Researcher: An arginine stands out on one strand of our target, a phage tail protein from Roseobacteraceae, and a nanobody's CDR2 gathers around it.

The target sequence is: MPETLITDTGERLLALATGSGAQVEITHIAIGDANGLAYDPSYDQTALVNEIARAPIELQSQVDANSWRVKVSFPATMQQAYVREIGAYDVDGNLVTIWAGLDVEPRQVGVVDYLIDHVLGFSRTAEGLLIVSAPDDETENFRMATTRMLAELAHQQFLQSEAIRAGLSAF

The starting nanobody is: QVQLVESGGGLVQSGDSLRLSCTASGRDSIIGTMGWYRQAPGKRRELVADIFRNGLAYYADSVKGRFTISRDNTKDTVYLQMNSLKPEDTAVYYCNAQYRGDPDDYWGKGTQVTVSS

Predicted starting complex, target first:
Amino acid sequence: MPETLITDTGERLLALATGSGAQVEITHIAIGDANGLAYDPSYDQTALVNEIARAPIELQSQVDANSWRVKVSFPATMQQAYVREIGAYDVDGNLVTIWAGLDVEPRQVGVVDYLIDHVLGFSRTAEGLLIVSAPDDETENFRMATTRMLAELAHQQFLQSEAIRAGLSAF
Amino acid sequence: QVQLVESGGGLVQSGDSLRLSCTASGRDSIIGTMGWYRQAPGKRRELVADIFRNGLAYYADSVKGRFTISRDNTKDTVYLQMNSLKPEDTAVYYCNAQYRGDPDDYWGKGTQVTVSS
């Protein structure tokens, strides 16, 4: 399963942030077509194989302590392209993360306006060292809160049903 | 109070060149990204080019090869060299800046570029 890879540059920036009390500030998403060849990303990458578009993140929502859902729009072009790689840049232009892989199905873009909806996950990130610098996605935050509430109600209904069954069995 | 002041717009003939500049002032914070957007009548504002503080530039396909973005970090100024201008480049050009630590973008008031055939 492909994961978001933190580059060597990203790891160094996180280490500096730990020492200074600063944060790594993610600001932009880039997409690339990898020159038509899927690949597994390497830690020493400083760029996408072939960047085809880059845009500031429009909306963010923190999913948990170490992951963010980000949304960025790219306008339609006259040229078809196939997204094989996604990178996240910090505020200074450093490539912090890469999402790519040999088993990733390419995503076609360029024919209509296109929303990239992507989760940046950091399995090794210490809590509080990274932020996504973009407006809150209030619609996504509401959706997540509602989903959690519905899941909790269903769980409580199950527990009530089991309690009734246990009580009947005591006869 | 952040202010972005564009200059260099005007009326030119097809094939001419213009150079836009934009200076940010009013805040001592570090500027991460600076860029140029444009909006033609009846169209959405679109990214023309942007440039990170480290000099990594990006260009929209419609201007690639004709326009060059650059910045002078000591003056908090971004430039757009526009060569081989076409009537399709006619728009209001807006300067944009994103400051480190601030999720909001800042915009200039725009400068008109008109390219006649």
């Amino acid at each position: 399963m492909p994961e978001t890879l933190i580059t060597d540059t990203g790891e160094r920036l996180l280490a500096l942030a730990t020492g200074s009390g600063a944060q790594v500030e993610i600001t932009h998403i880039a997409i690339g077509d990898a020159n038509g060849l899927a690949y597994d990303p390497s830690y020493d990458q400083t760029a996408l194989v072939n960047e085809i578009a880059r845009a500031p993140i429009e909306l963010q929502s923190q999913v948990d302590a170490n992951s963010w859902r980000v949304k960025v729009s790219f306008p339609a072009t006259m040229q078809q392209a196939y997204v094989r790689e996604i990178g996240a840049y910090d505020v200074d232009g450093n490539l912090v993360t890469i999402w790519a892989g040999l088993d990733v199905e390419p995503r076609q873009v360029g024919v209509v306006d296109y929303l990239i909806d992507h989760v940046l996950g950091f399995s090794r990130t210490a809590e509080g060292l990274l932020i996504v610098s973009a407006p809150d996605d209030e619609t996504e935050n509401f959706r997540m809160a509602t989903t959690r509430m519905l899941a909790e109600l269903a769980h409580q209904q199950f527990l009530q049903s089991e309690a009734i069954r246990a009580g009947l069995s005591a006869f | 109070q952040v202010q972005l002041v564009e200059s260099g717009g005007g009326l030119v003939q097809s094939g001419d060149s213009l150079r836009l500049s934009c200076t940010a002032s009013g805040r001592d914070s570090i500027i991460g990204t600076m860029g140029w957007y444009r909006q033609a009548p009846g169209k959405r504002r679109e990214l023309v080019a942007d440039i990170f503080r480290n000099g990594l530039a990006y260009y929209a396909d419609s201007v690639k090869g004709r326009f060059t973005i650059s910045r002078d970090n000591t003056k908090d100024t971004v430039y757009l060299q526009m060569n081989s201008l076409k009537p399709e480049d006619t728009a209001v050009y807006y300067c944009n800046a994103q400051y480190r630590g601030d999720p909001d973008d800042y915009w200039g008031k725009g400068t008109q570029v008109t390219v006649s055939s």

Modeller: That is the target's Arg54, numbering each chain sequentially rather than by an antibody scheme. Nothing here is measured; all structures and binding effects are computed predictions. Each trial is compared with the parent, the best design so far.

Researcher: The first trial changes the binder's glutamine 98 to arginine, in CDR3. The glutamine rests against target Thr27. Can this be regarded as beneficial?

Modeller: Yes, it is predicted to be beneficial, and Arg98 joins the parent. It hydrogen bonds to the backbone of target Ser133, probably helped by its longer reach. Binder Thr33 and Phe52 also gain contacts with target Val91, and binder Leu56 settles against target Arg54.

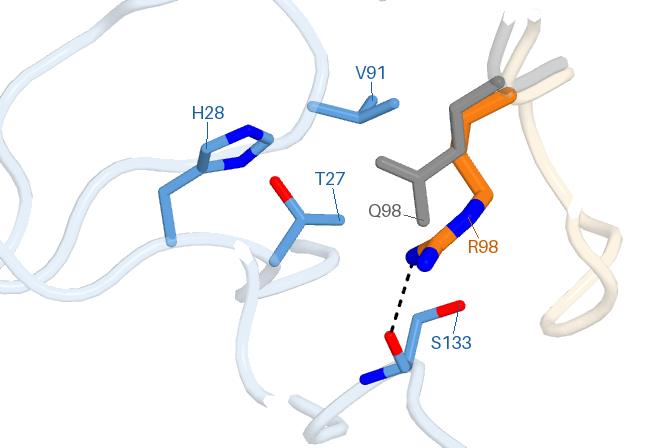
Glutamine 98 to arginine, with the old side chain gray, the new one orange, and target Thr27, His28, Val91 and Ser133 blue. Each close-up shows one of several predicted models, with close polar atoms joined by dashes; only those that persist from model to model count as bonds in the text.

Researcher: In CDR2, Asp50 forms a salt bridge with target Arg54. Which way does binding move on changing aspartate 50 to serine?

Modeller: Sharply downward, in the prediction. No reliable binding arrangement emerges. A short, neutral serine probably cannot replace a carboxylate beside that positive charge.

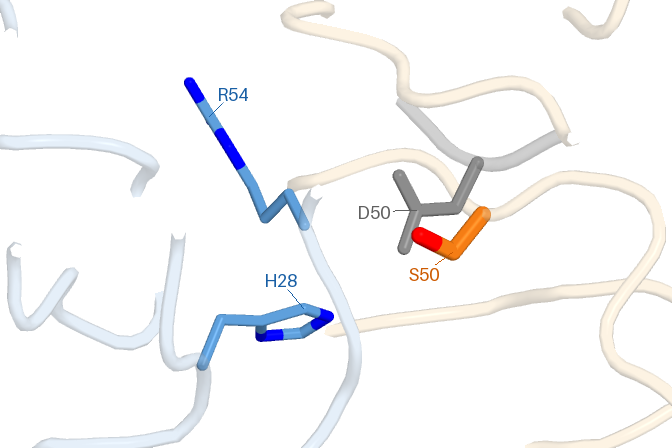
Aspartate 50 to serine, with target His28 and Arg54.

Researcher: Leu56, also in CDR2, lies against target Arg54 and Tyr89, and its backbone hydrogen bonds to that arginine. Would leucine 56 to arginine leave binding unaffected?

Modeller: No, predicted binding drops steeply, and the nanobody's placement becomes uncertain. The substitution plausibly gives up hydrophobic packing while bringing like charges together.

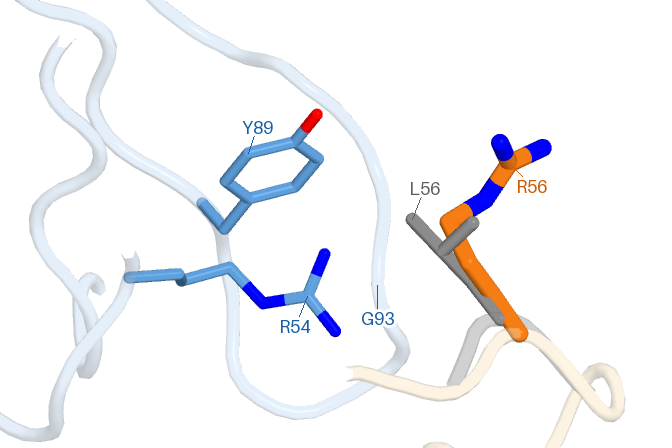
Leucine 56 to arginine, overlaid on the parent's pose, with target Arg54, Tyr89 and Gly93.

Researcher: What's the likely effect of threonine 33 to asparagine together with phenylalanine 52 to asparagine? Thr33, in CDR1, touches target His28 and hydrogen bonds to the Val91 backbone. Phe52, in CDR2, nestles among target His28, Arg54, Tyr89, Val91, Asp92 and Gly93.

Modeller: Likely a large loss in modelled binding. There is no dependable pose to inspect. Losing the ring is a plausible cause, but this trial cannot separate the substitutions.

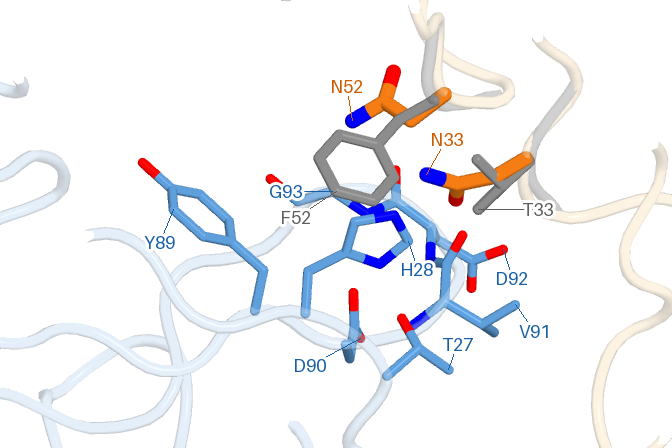
Threonine 33 to asparagine and phenylalanine 52 to asparagine, overlaid on the parent's pose, near target His28, Tyr89, Val91 and Asp92.

Researcher: Take leucine 56 to threonine, where the binder meets target Arg54 and Tyr89. Would one anticipate weaker binding than the parent's?

Modeller: Yes, much weaker binding is expected. Threonine only grazes target Arg54 and Gly93. Target Val91 gains a contact with binder Arg100 but loses its hydrogen bond from binder Thr33. Together with the arginine result, this suggests the position needs leucine's hydrophobic bulk.

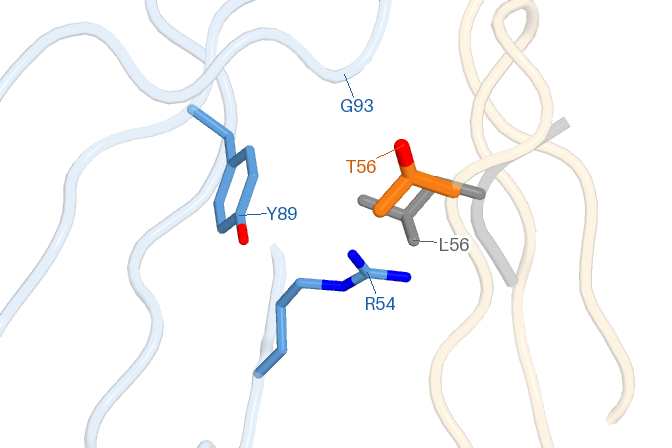
Leucine 56 to threonine, with target Arg54, Tyr89 and Gly93.

Researcher: Tyr58 in CDR2 leans on target Ala53 and Arg54. Can tyrosine 58 to tryptophan be considered helpful?

Modeller: No, it is predicted to be strongly detrimental. The complex has no trustworthy arrangement, perhaps because the larger ring fits poorly against this strand.

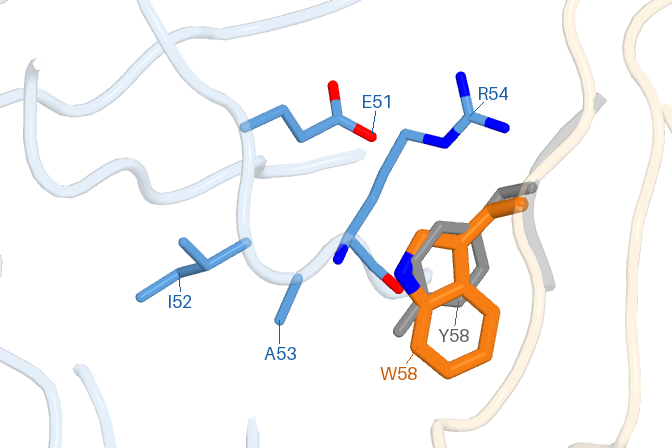
Tyrosine 58 to tryptophan, with target Ile52, Ala53 and Arg54.

Researcher: The binder's Arg98 hydrogen bonds to the backbone of target Ser133. In which direction does arginine 98 to leucine take binding?

Modeller: Downward: computed binding deteriorates greatly. Leucine merely brushes target His28 and Val91, and the nanobody shifts. Binder Phe52 loses its packing against target Val91, as does binder Leu56 against target Arg54. A long hydrogen bond donor here may help hold the whole orientation.

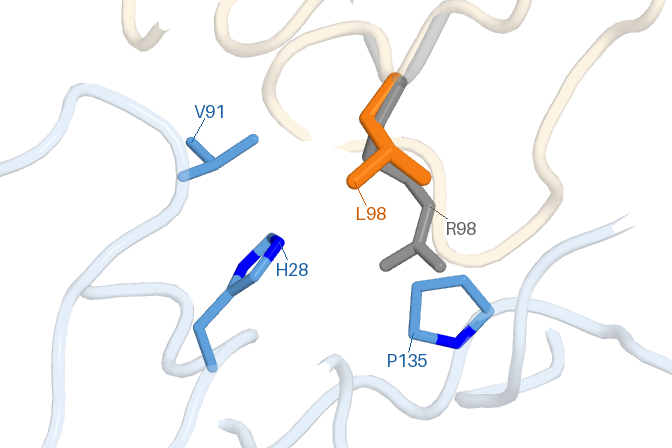
Arginine 98 to leucine, with the parent overlaid on the new pose, near target His28, Val91 and Pro135.

Researcher: Is it true that threonine 33 to serine, where the binder meets target His28 and the Val91 backbone, would leave binding unaffected?

Modeller: Yes, predicted binding is essentially unaffected, and the parent keeps threonine. Serine makes only glancing contact with those residues, and a backbone hydrogen bond between binder Asn54 and target Asp92 disappears. New contacts may compensate: binder Leu47 meets target Ala55, while binder Arg98 reaches target Pro56 and the Thr27 backbone.

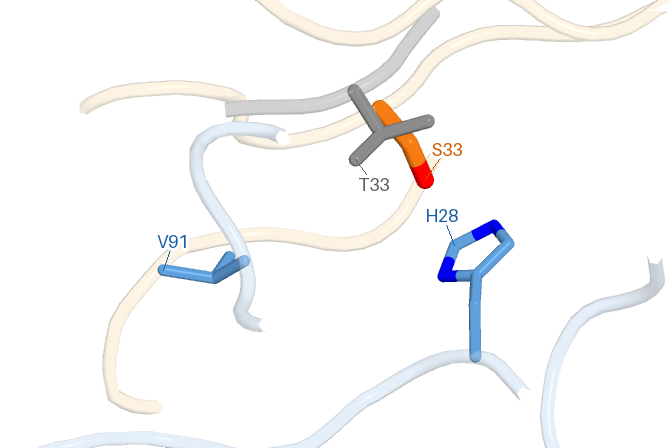
Threonine 33 to serine, with target His28 and Val91.

Researcher: What's the likely effect of aspartate 50 to tyrosine, replacing the binder's salt bridge partner for target Arg54?

Modeller: A large predicted loss, with no convincing pose. The charge is gone, and the ring may also crowd the site.

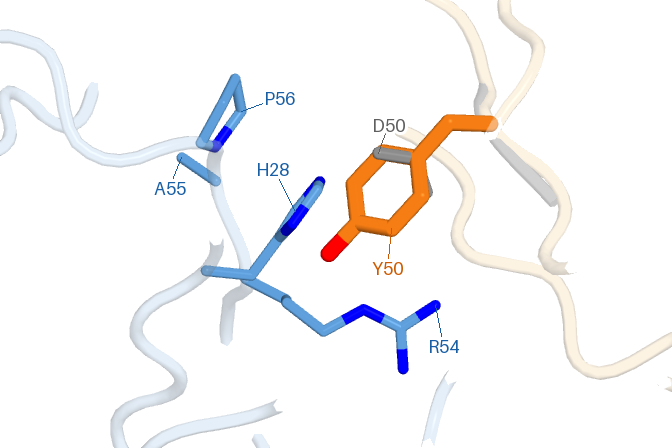
Aspartate 50 to tyrosine, overlaid on the parent's pose, with target His28, Arg54, Ala55 and Pro56.

Researcher: Would one anticipate weaker binding from aspartate 50 to valine, at that same salt bridge?

Modeller: Yes, far weaker binding is expected, and the placement is again unresolved. Small polar, aromatic and branched replacements all fare badly, which points to the carboxylate more than to size.

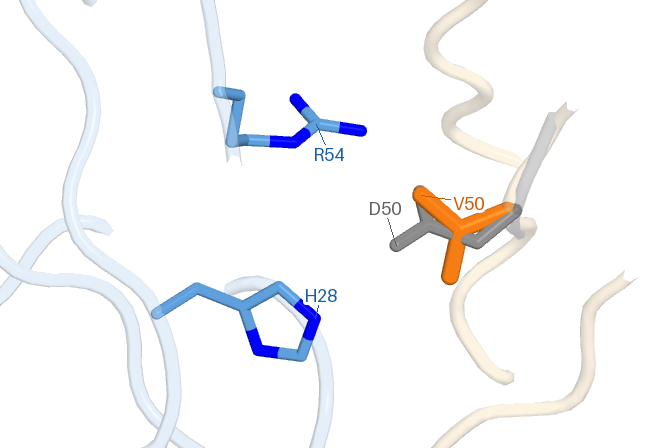
Aspartate 50 to valine, overlaid on the parent's pose, with target His28 and Arg54.

Researcher: The binder's Arg53, in CDR2, hardly reaches target Asp92. Can arginine 53 to valine be regarded as beneficial?

Modeller: Yes, modelled binding improves, and Val53 is carried forward. It sits against target Asp92, although binder Leu56 loses its backbone hydrogen bond to target Arg54. A compact side chain may fit this loop better than a flexible arginine that makes little use of its charge.

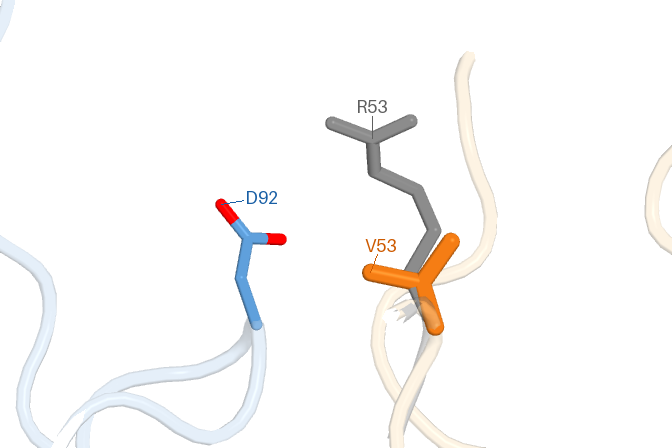
Arginine 53 to valine, with target Asp92.

Researcher: Which way does binding go with phenylalanine 52 to asparagine alone? The binder's ring sits between target His28, Arg54, Tyr89 and the loop from Val91 to Gly93.

Modeller: Steeply downward, by prediction, leaving no credible pose. Asparagine probably cannot fill the ring's space. This substitution could therefore account for the earlier paired loss, though the effect of binder Asn33 remains unknown.

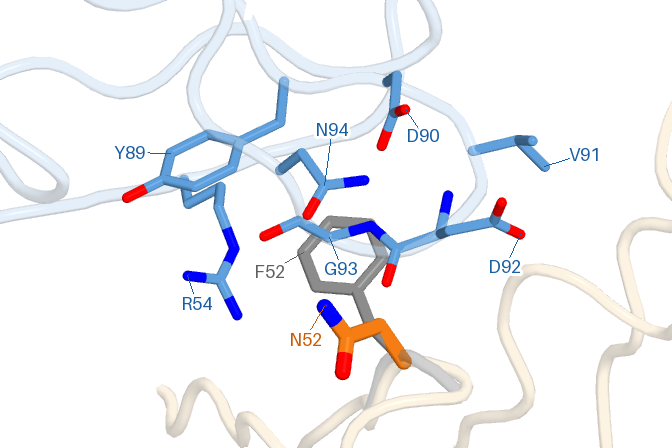
Phenylalanine 52 to asparagine, overlaid on the parent's pose, with target Arg54, Tyr89, Val91, Asp92 and Gly93.

Researcher: Would phenylalanine 52 to tryptophan, among those same target residues, leave binding unaffected?

Modeller: No, computed binding falls a long way, and the nanobody cannot be placed reliably. Being aromatic is apparently insufficient; the indole may be too large.

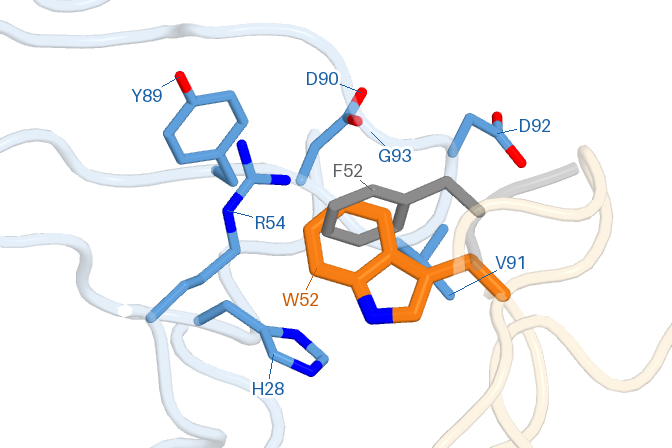
Phenylalanine 52 to tryptophan, with target His28, Arg54, Tyr89, Val91 and Asp92.

Researcher: The next trial pairs tyrosine 58 to glutamine with aspartate 105 to phenylalanine. Binder Tyr58 touches target Ala53 and Arg54, while Asp105, in CDR3, has no consistent partner on the target. What's the likely effect?

Modeller: Likely a gain, according to the prediction, and both enter the parent. Gln58 lies against target Arg54 and hydrogen bonds to its backbone. Phe105 covers target Pro56, Glu58 and Pro135, and prolines often suit aromatic rings. Binder Asp50 exchanges its salt bridge for a hydrogen bond to target His28, so its value may extend beyond one pairing. Neither substitution can be credited alone.

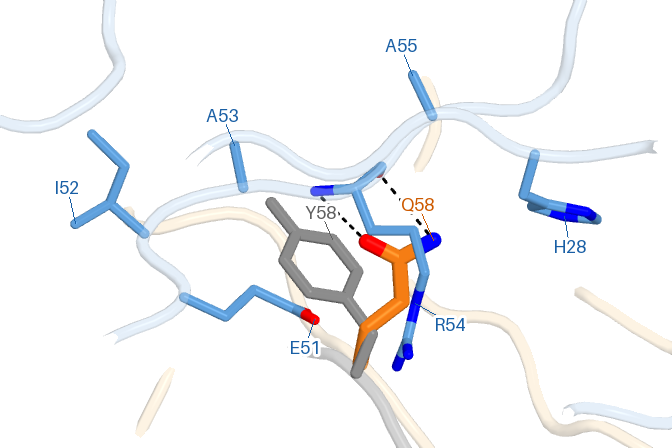
Tyrosine 58 to glutamine, with target His28, Ala53, Arg54 and Ala55.

Researcher: Would one anticipate weaker binding from phenylalanine 52 to histidine? The binder's ring still contacts target His28, Arg54, Tyr89 and the loop around Asp92.

Modeller: Yes, much weaker binding is predicted, without a well-defined complex. Histidine is smaller and more polar. With asparagine and tryptophan also disfavored, the site seems to select both phenylalanine's size and its hydrophobicity.

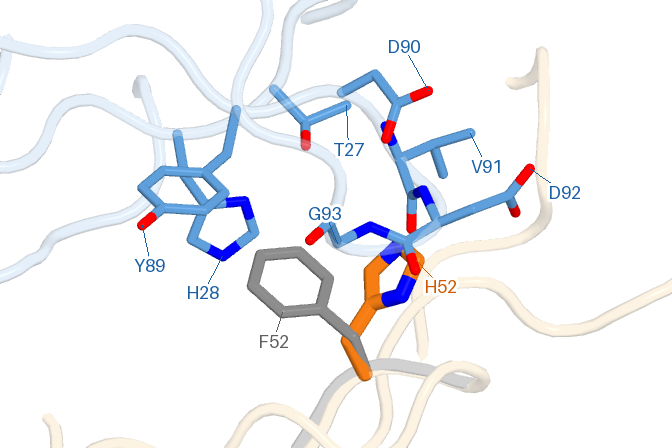
Phenylalanine 52 to histidine, overlaid on the parent's pose, with target His28, Tyr89, Val91 and Asp92.

Researcher: Can phenylalanine 105 to histidine be considered beneficial, where the binder covers target Pro56, Glu58 and Pro135?

Modeller: No, it is predicted to be detrimental. Histidine retains only the Pro56 contact. Binder Thr33 and Asp50 lose their hydrogen bonds to the target, although binder Asn54 and Arg100 gain packing against target Asp92 and Val91, respectively. The prolines probably prefer a more hydrophobic ring.

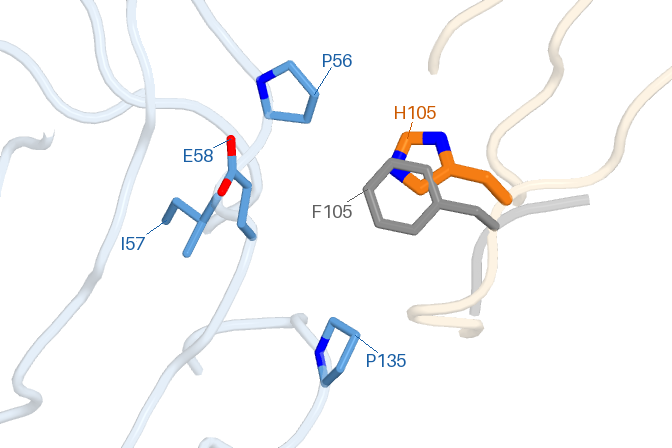
Phenylalanine 105 to histidine, with target Pro56, Glu58 and Pro135.

Researcher: Which design comes out best overall?

Modeller: The one combining arginine 53 to valine, tyrosine 58 to glutamine, glutamine 98 to arginine and aspartate 105 to phenylalanine. It is predicted to bind far better than the start, with a confidently modelled interface.

Its sequence is: QVQLVESGGGLVQSGDSLRLSCTASGRDSIIGTMGWYRQAPGKRRELVADIFVNGLAQYADSVKGRFTISRDNTKDTVYLQMNSLKPEDTAVYYCNARYRGDPDFYWGKGTQVTVSS

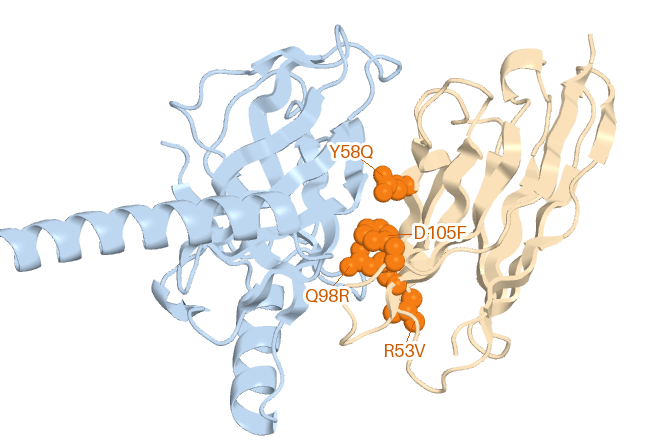
The final complex, with the target pale blue, the binder pale orange, and side chains that differ from the start as orange spheres.

Researcher: What does this target want from a binder?

Modeller: In CDR2, the predictions favor phenylalanine at 52, fitted among target His28, Arg54, Tyr89 and the Asp92 loop. Around it they favor aspartate at 50 for polar pairing, leucine at 56 for hydrophobic packing and a compact valine at 53. In CDR3, they favor arginine at 98, reaching the backbone of target Ser133, and phenylalanine at 105, against the target's prolines. Glutamine at binder position 58 is supported only alongside Phe105, while 33 accepts threonine or serine. Other contacts, including binder Arg100's salt bridge to target Asp92, remain untested.

The predictions argue against removing the binder's carboxylate at 50, making 52 larger or more polar, placing arginine or threonine at 56, or putting tryptophan at 58 or leucine at 98. Histidine at 105 is also disfavored, though less severely.